The binder covered a mostly helical surface of an Rrf2 family transcriptional regulator from Nisaea sp., where several arginines lay among small and nonpolar residues, and reached a neighboring strand and loop. It was a 65-residue minibinder that met this surface with three helices and a loop.

Target sequence: MSQDSRLSGILHVLLHMAEAPGPHTSEALARAMNTNPAAIRRTMAGLRERGYVRAERGNGGGWTITCDCARTTLKDIYFALGQPAIIAMRNRRNAPDCVMEQAVNSSLADTFEAVEALMLQRFSEVTLADLSADFRTRQAQGKESTSLQERHQHMESTP

Starting binder sequence: MIELEKLTFYQLEALLESRGVSEGQLDDFFEKFKEETGADDDDPYDARYLKYVDYLEKNYPEYFQ

Folding the sequences together gives this model.
């Protein structure tokens, strides 16, 4: 659970813009992402702030990626989002002088730091271009699977 | 006291969400801001951001204490 469907949604929008033909208007992106144009415009405001997109023709115009997808990592996008918490646990502060509470909080903090470090390492190893290449591979496999599935649909509906 | 002008756009949104604003309301706030003030998507970023903060504080003060 997280307010961070935003990371996934932003990556999806950027991937779509990198892979699909334009123009990428707010309306076109909203249809592609199964959302509304206002949500797209709001998302783009934050991305434009960070230099990942630009508006082509003012209000309601098309959107263009302005970052280098081969060099832009998941870590870059995560930082653009303000490093939202991915682990939604907070340490208790009910008894600050309690040695047991201090020991628990210290151990949890050490673990959270290790998890965050691993996450950031993995995010730094994946670029938007890597996602795009993986998407193209899955898309080709999906088209092959869909074709086979269509030929066998009547067999699967026998039960 | 939070210095709103020093937040990023997404940090401002996260603050509002922490105070009960839904994603749908955020969409409405931003769209109404642009309609009512004439802000453009390609306006200089810093100036537009400050106008948005001012707009929110004026029209939705309940989320800023």
């Amino acid at each position: 659970m997280s307010q961070d469907s935003r990371l996934s949604g932003i990556l999806h929008v950027l991937l779509h813009m990198a892979e699909a033909p334009g123009p990428h208007t707010s309306e076109a992106l909203a249809r592609a992402m199964n959302t509304n144009p206002a949500a797209i415009r709001r998302t783009m405001a934050g991305l434009r702030e960070r230099g990942y997109v630009r508006a082509e023709r003012g209000n309601g115009g098309g959107w263009t990626i302005t970052c280098d997808c081969a060099r832009t990592t998941l870590k870059d996008i995560y930082f653009a989002l303000g490093q939202p918490a991915i682990i939604a646990m907070r340490n208790r502060r009910n008894a600050p002088d309690c040695v047991m509470e201090q020991a628990v909080n210290s151990s949890l903090a050490d673990t959270f730091e290790a998890v965050e470090a691993l996450m950031l390492q993995r995010f730094s190893e994946v670029t938007l271009a890597d996602l795009s290449a993986d998407f193209r591979t899955r898309q080709a496999q999906g088209k092959e699977s869909t074709s086979l599935q269509e030929r066998h649909q009547h067999m699967e509906s026998t039960p | 006291m939070i210095e709103l002008e020093k937040l990023t756009f997404y940090q401002l949104e996260a603050l509002l969400e922490s105070r009960g604003v839904s994603e749908g309301q955020l969409d409405d706030f931003f769209e109404k801001f642009k309609e009512e003030t004439g802000a453009d998507d390609d306006d200089p970023y810093d100036a537009r951001y400050l106008k948005y903060v001012d707009y929110l504080e004026k029209n939705y003060p309940e989320y800023f204490q």

All structures and binding changes were computed predictions, not laboratory measurements. Each step made one or more replacements in the reference, the best design up to that point, and was compared with it.

Step 1 combined D42H and Y45F, and the variant was expected to bind about as well as the reference. In the binder's loop, H42 exchanged a backbone hydrogen bond to target R48 for contacts with target A55, E56 and R57, including a hydrogen bond to the E56 backbone. In helix 3, F45 lay against target E49 as tyrosine had. Neither replacement was kept.

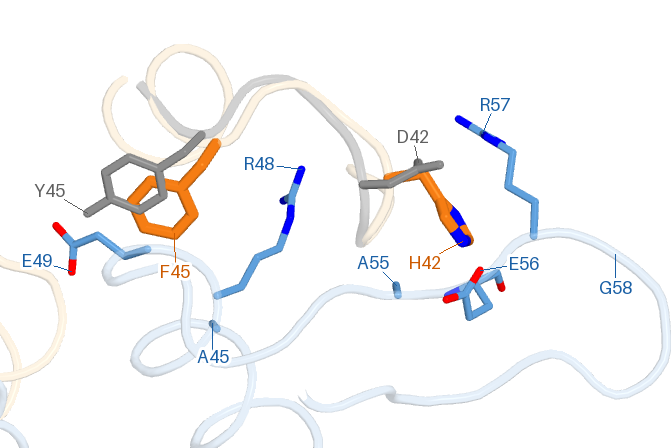
D42H and Y45F near target R48, E49, A55, E56 and R57, with old side chains in gray, new ones in orange and target residues in blue. Only one of the repeated predictions is pictured each time, with dashes for its possible hydrogen bonds; the text counts only contacts that most of the models share.

In step 2, E13R, L26F and D42Y gave what was expected to be a much weaker binder, with no reliable placement on the target. Binder E13, in helix 1, had formed salt bridges with target R6 and R42, so an arginine there plausibly introduced repulsion. Added bulk at binder L26, which had rested on target R42, or at binder D42 could also have contributed.

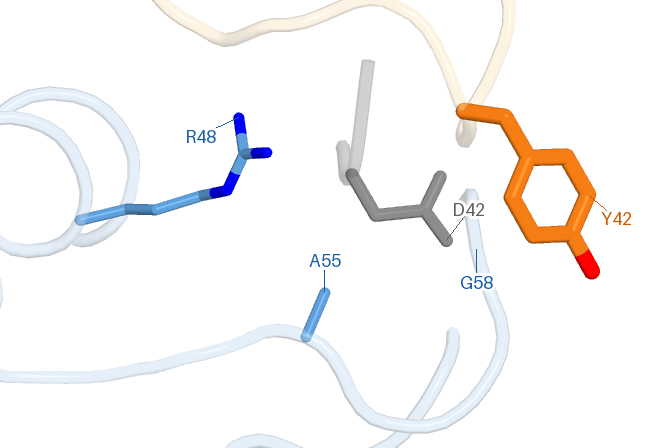
D42Y near target R48, A55 and G58, with the variant laid onto the earlier design's pose.

Y10R and Y45H, in step 3, were also predicted to weaken binding greatly, and the complex could not be modelled with confidence. Binder Y10 had extended from helix 1 into a largely nonpolar site involving target I10, G46 and L81, with R6 alongside. A positive charge probably suited that site poorly, although the effect of Y45H was not separated.

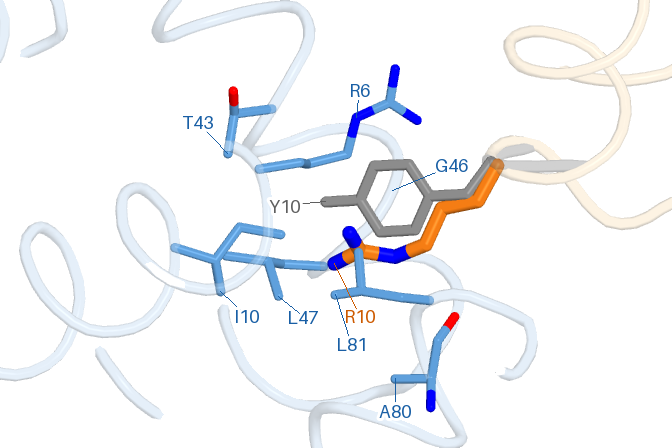
Y10R near target R6, I10, G46 and L81, with the variant laid onto the earlier design's pose.

Step 4 made the single replacement F9E, and a much weaker binder was expected. The ring of binder F9, in helix 1, had covered target R42, A45 and G46. Alanine and glycine leave room for a flat hydrophobic group but offer a carboxylate little compensation for lost water, which may explain why no dependable binding mode emerged.

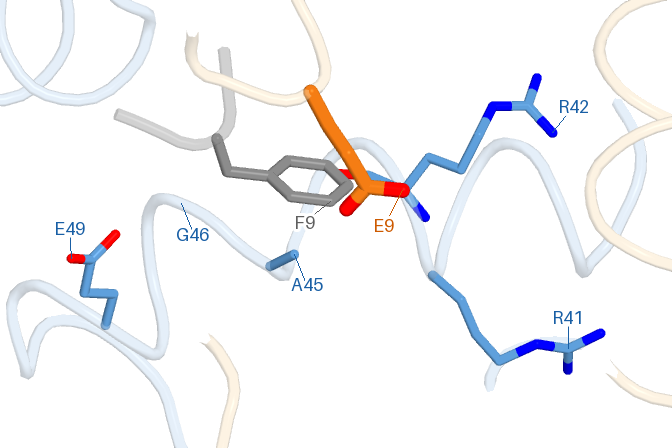
F9E beside target R42, A45, G46 and E49.

With K34Y, step 5 produced a design expected to be a stronger binder. The lysine in helix 2 had held its positive charge close to target R41, whereas tyrosine lay against that arginine. Relief of repulsion and the new ring contact were both plausible causes. Binder D27 also gained a hydrogen bond to target N36, while binder E31 lost its salt bridge to target R41. This variant became the reference.

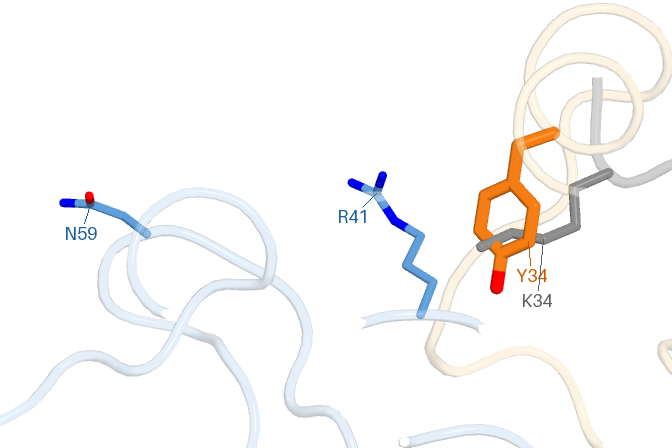
K34Y beside target R41 and N59.

F9L followed in step 6 and was expected to make a much weaker binder. Leucine retained contact with target A45 but not R42 or G46, and the backbone hydrogen bond to target E49 disappeared. Binder Y10 also lost touch with target I10. Hydrophobicity alone therefore seemed insufficient at position 9, where the breadth of the ring appeared to matter.

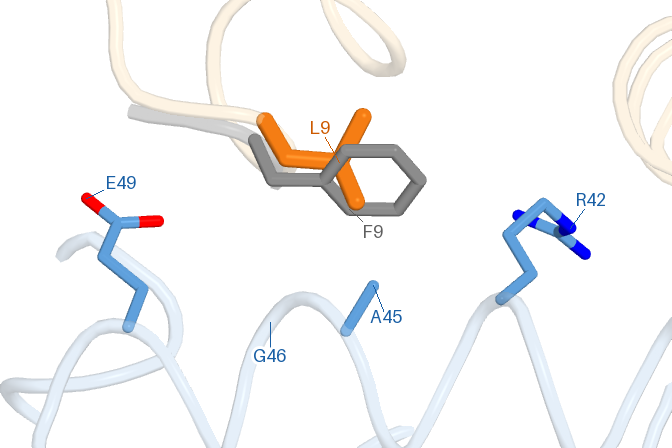
F9L beside target R42, A45, G46 and E49.

Step 7 paired Y10V with P44Q, and predicted binding fell sharply. Valine only grazed target G46, L81 and their neighbors, losing tyrosine's contacts with target R6, I10 and T43. Binder position 44, in the loop, was marginal to target R48 both before and after. The short valine was thus the likelier cause, though removing proline could have altered the loop.

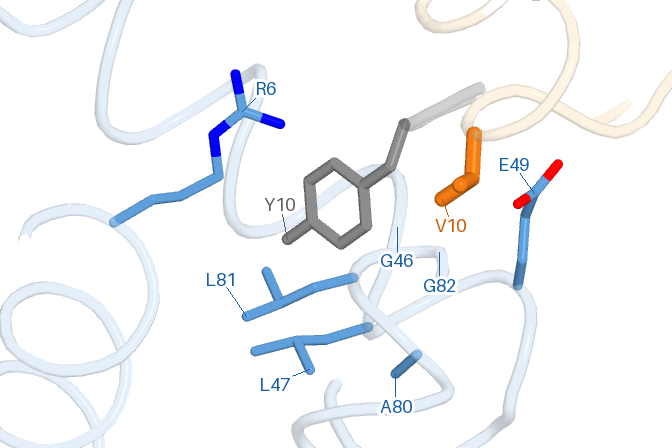
Y10V near target R6, G46, A80 and L81.

The step 8 variant, carrying F30E, D43Y and R48Q, was expected to be a far weaker binder. In helix 2, E30 formed a salt bridge with target R41, but the ring that had lain across target R41 and R42 was gone. Binder Y43 and Q48 made no consistent contact, and the loop's backbone hydrogen bonds to target R48 were lost. The new charge pair did not rescue the combination.

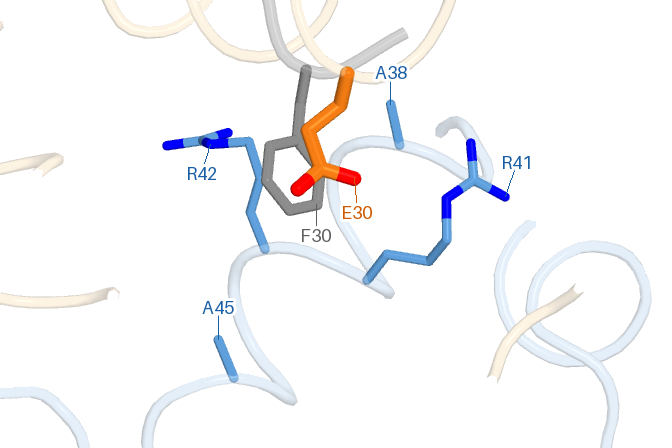
F30E among target A38, R41, R42 and A45.

Step 9 introduced Y10F and R48Q, and a stronger binder was expected. Binder F10 still lay against target I10, T43, G46 and L81, without the hydrogen bond to the T43 backbone. Binder Q48, in helix 3, removed a positive charge that had faced target R48. Elsewhere, binder E23 gained a salt bridge to target R6, and binder D41 a hydrogen bond to target S26. Either replacement could have driven the gain, and both entered the reference.

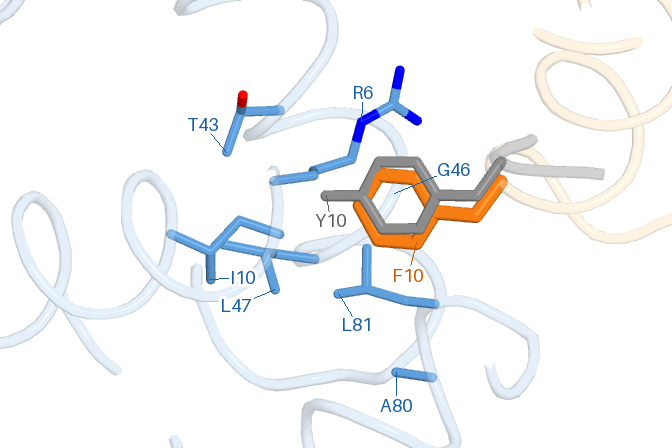
Y10F among target R6, I10, T43, G46 and L81.

E13D, tested alone in step 10, was expected to yield a weaker binder. Aspartate preserved the salt bridges to target R6 and R42, but the backbone hydrogen bond from binder F9 to target E49 was lost. The shorter side chain may have required a small shift of helix 1 to reach the arginines.

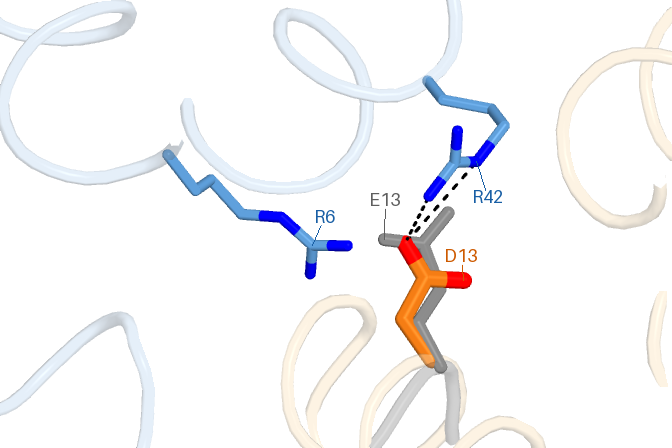
E13D beside target R6 and R42.

For D42S in step 11, expected binding was essentially unchanged. Serine stayed against target R57 without aspartate's salt bridge, while binder Q48 gained a hydrogen bond to target R48. As in step 1, the negative charge at binder position 42 appeared dispensable. The reference was retained.

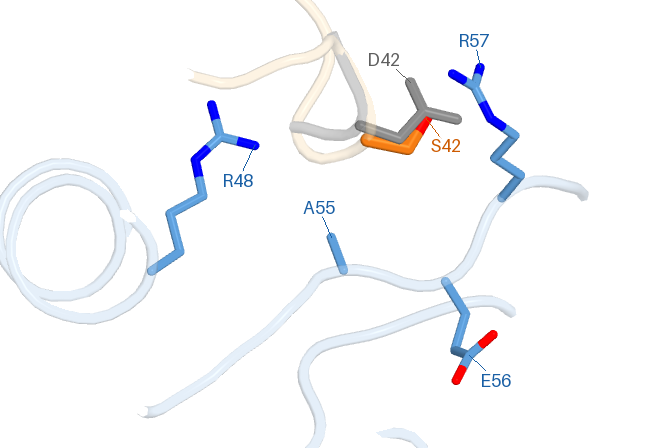
D42S near target R48, A55, E56 and R57.

Step 12 tested F10Q, which was expected to be a weaker binder. Glutamine touched target G82 and gave up the ring's contacts with target I10, T43, G46 and L81. Binder E17 also lost its salt bridge to target R6. Together with the arginine and valine variants, this suggested that the site favored a large aromatic side chain.

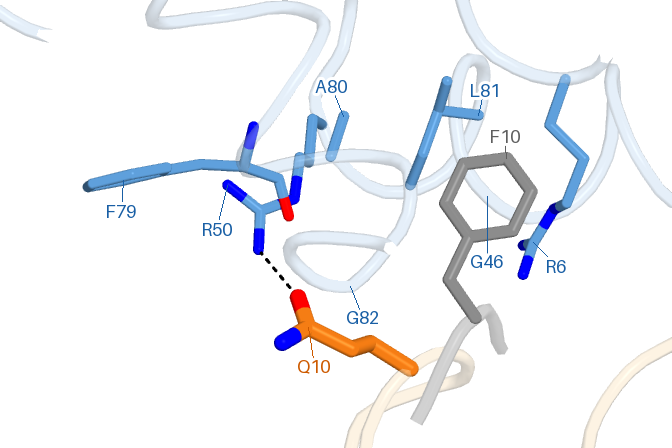
F10Q near target R6, G46, L81 and G82.

F9Q, E23Q and Y45F together lowered predicted binding in step 13. Binder Q9 remained over target A45 and G46 and hydrogen bonded to the target R42 backbone, but offered less nonpolar surface than a ring. In helix 2, Q23 traded a salt bridge with target R6 for a hydrogen bond to target R42, while binder F45 added contact with target A45. Loss of the ring or of the charge could have explained the decline.

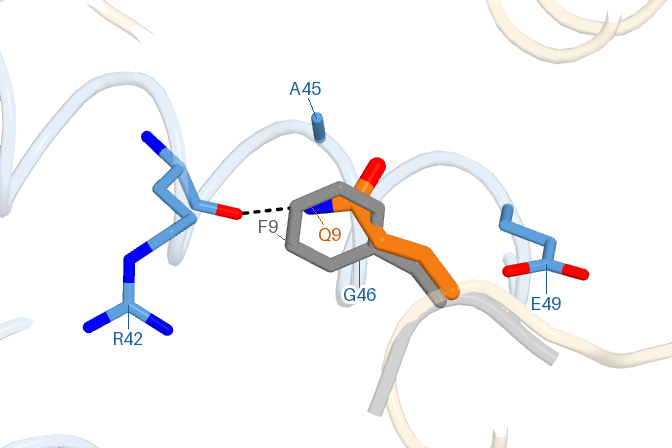
F9Q beside target R42, A45, G46 and E49.

In step 14, L26Y and Y34E were expected to make a much weaker binder. Binder Y26 still rested on target R42. Binder E34 formed a salt bridge with target R41, but binder D41 lost its own bridge to that arginine and its hydrogen bond to target S26. The two carboxylates may have competed, or the larger residue at binder position 26 may have shifted the helices.

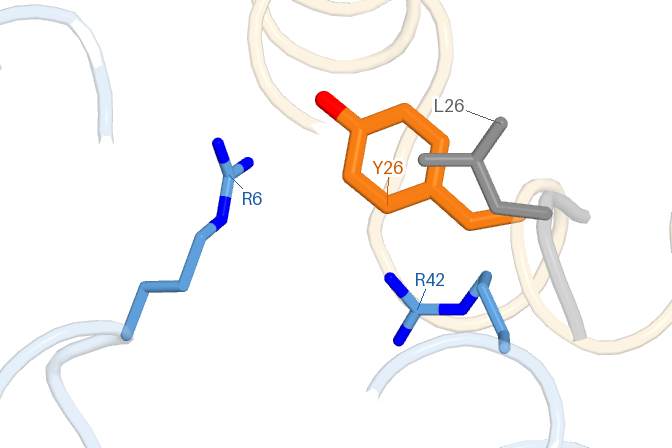
L26Y beside target R6 and R42.

Step 15 combined E13D, F30Y and Q48N, and a weaker binder was expected. Binder D13 paired with target R42 but no longer with R6, binder Y30 kept the ring contacts with target R41 and R42, and binder N48 made no lasting contact. Because E13D alone had already been unfavorable, the result said little about the other replacements.

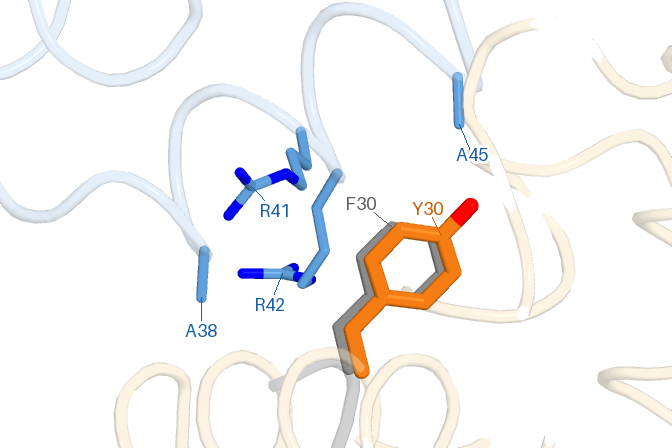
F30Y among target A38, R41, R42 and A45.

D42S, Y45A and Y55W, made in step 16, gave a design expected to be a stronger binder. Binder S42 stayed against target R57, and the small binder A45 still touched target R48 and E49. Position 55, in binder helix 3, had no persistent target contact with either side chain. Binder F30 gained contact with target A45 and binder Q48 hydrogen bonded to target R48, although binder E17 and E23 lost salt bridges to target R6. D42S alone had been neutral, pointing to the other replacements or the combination, but the contacts did not establish a cause. All three were carried into the reference.

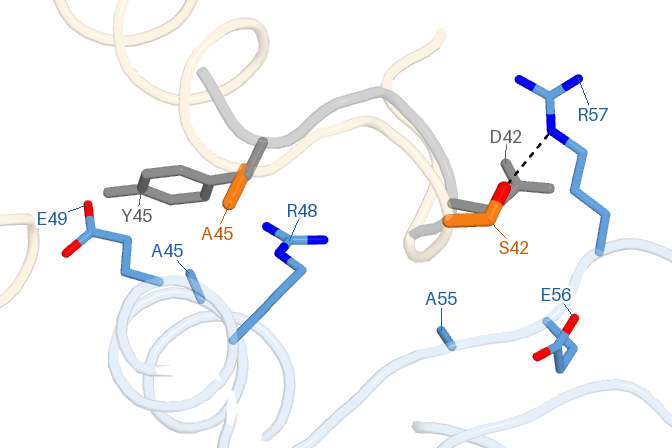
D42S and Y45A near target A45, R48, E49 and R57.

Step 17 brought in F30L and D41A, and the variant was expected to be a much weaker binder. It adopted a different pose. Binder D41 had tied the loop to target S26, R41, R48 and W63, whereas alanine made backbone hydrogen bonds to target T35 and N36. Binder L30 touched target A38, R41 and R42 but lost target A45. Losing either the loop anchor or the ring could have caused the rearrangement.

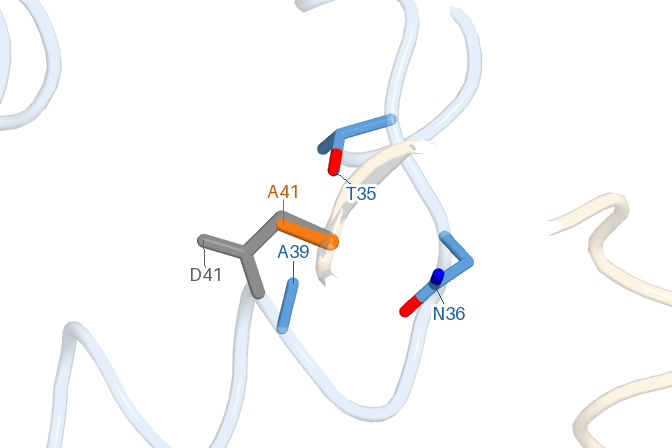
D41A near target T35, N36 and A39, with the old binder laid onto the new pose.

The best design overall came from step 16 and carried Y10F, K34Y, D42S, Y45A, R48Q and Y55W. It was expected to be a much stronger binder than the starting design, and its interface was modelled with confidence.

Final binder sequence: MIELEKLTFFQLEALLESRGVSEGQLDDFFEKFYEETGADDSDPADAQYLKYVDWLEKNYPEYFQ

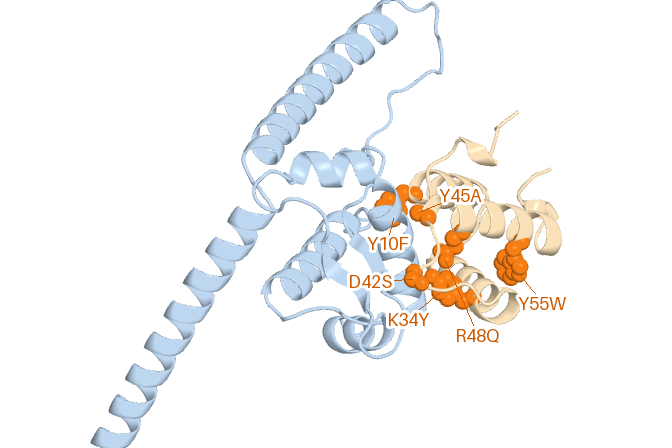
The whole final complex, with the target in pale blue, the binder in pale orange and side chains that differ from the start as orange spheres.

On this target, the predictions favored aromatic residues in binder helix 1: phenylalanine at position 9 over target R42, A45 and G46, and a ring at position 10 against target I10, T43, G46 and L81. Smaller, polar or charged replacements at these positions fared worse. Target R6 and R42 were better served by glutamate than aspartate at binder position 13, and tyrosine was preferred to lysine at binder position 34, against target R41.

The favored design also kept binder L26 and D27 against target R42, binder F30 across target R41 and R42, and binder D41 anchoring the loop, with neutral binder Q48 facing target R48. Support for these was less direct, since D27 was never varied and the others changed only in combinations. Binder positions 42 and 45 accepted small side chains. Overall, the predictions argued against placing positive charges near the target's arginines and against trading an interface ring for a carboxylate, even when a salt bridge resulted.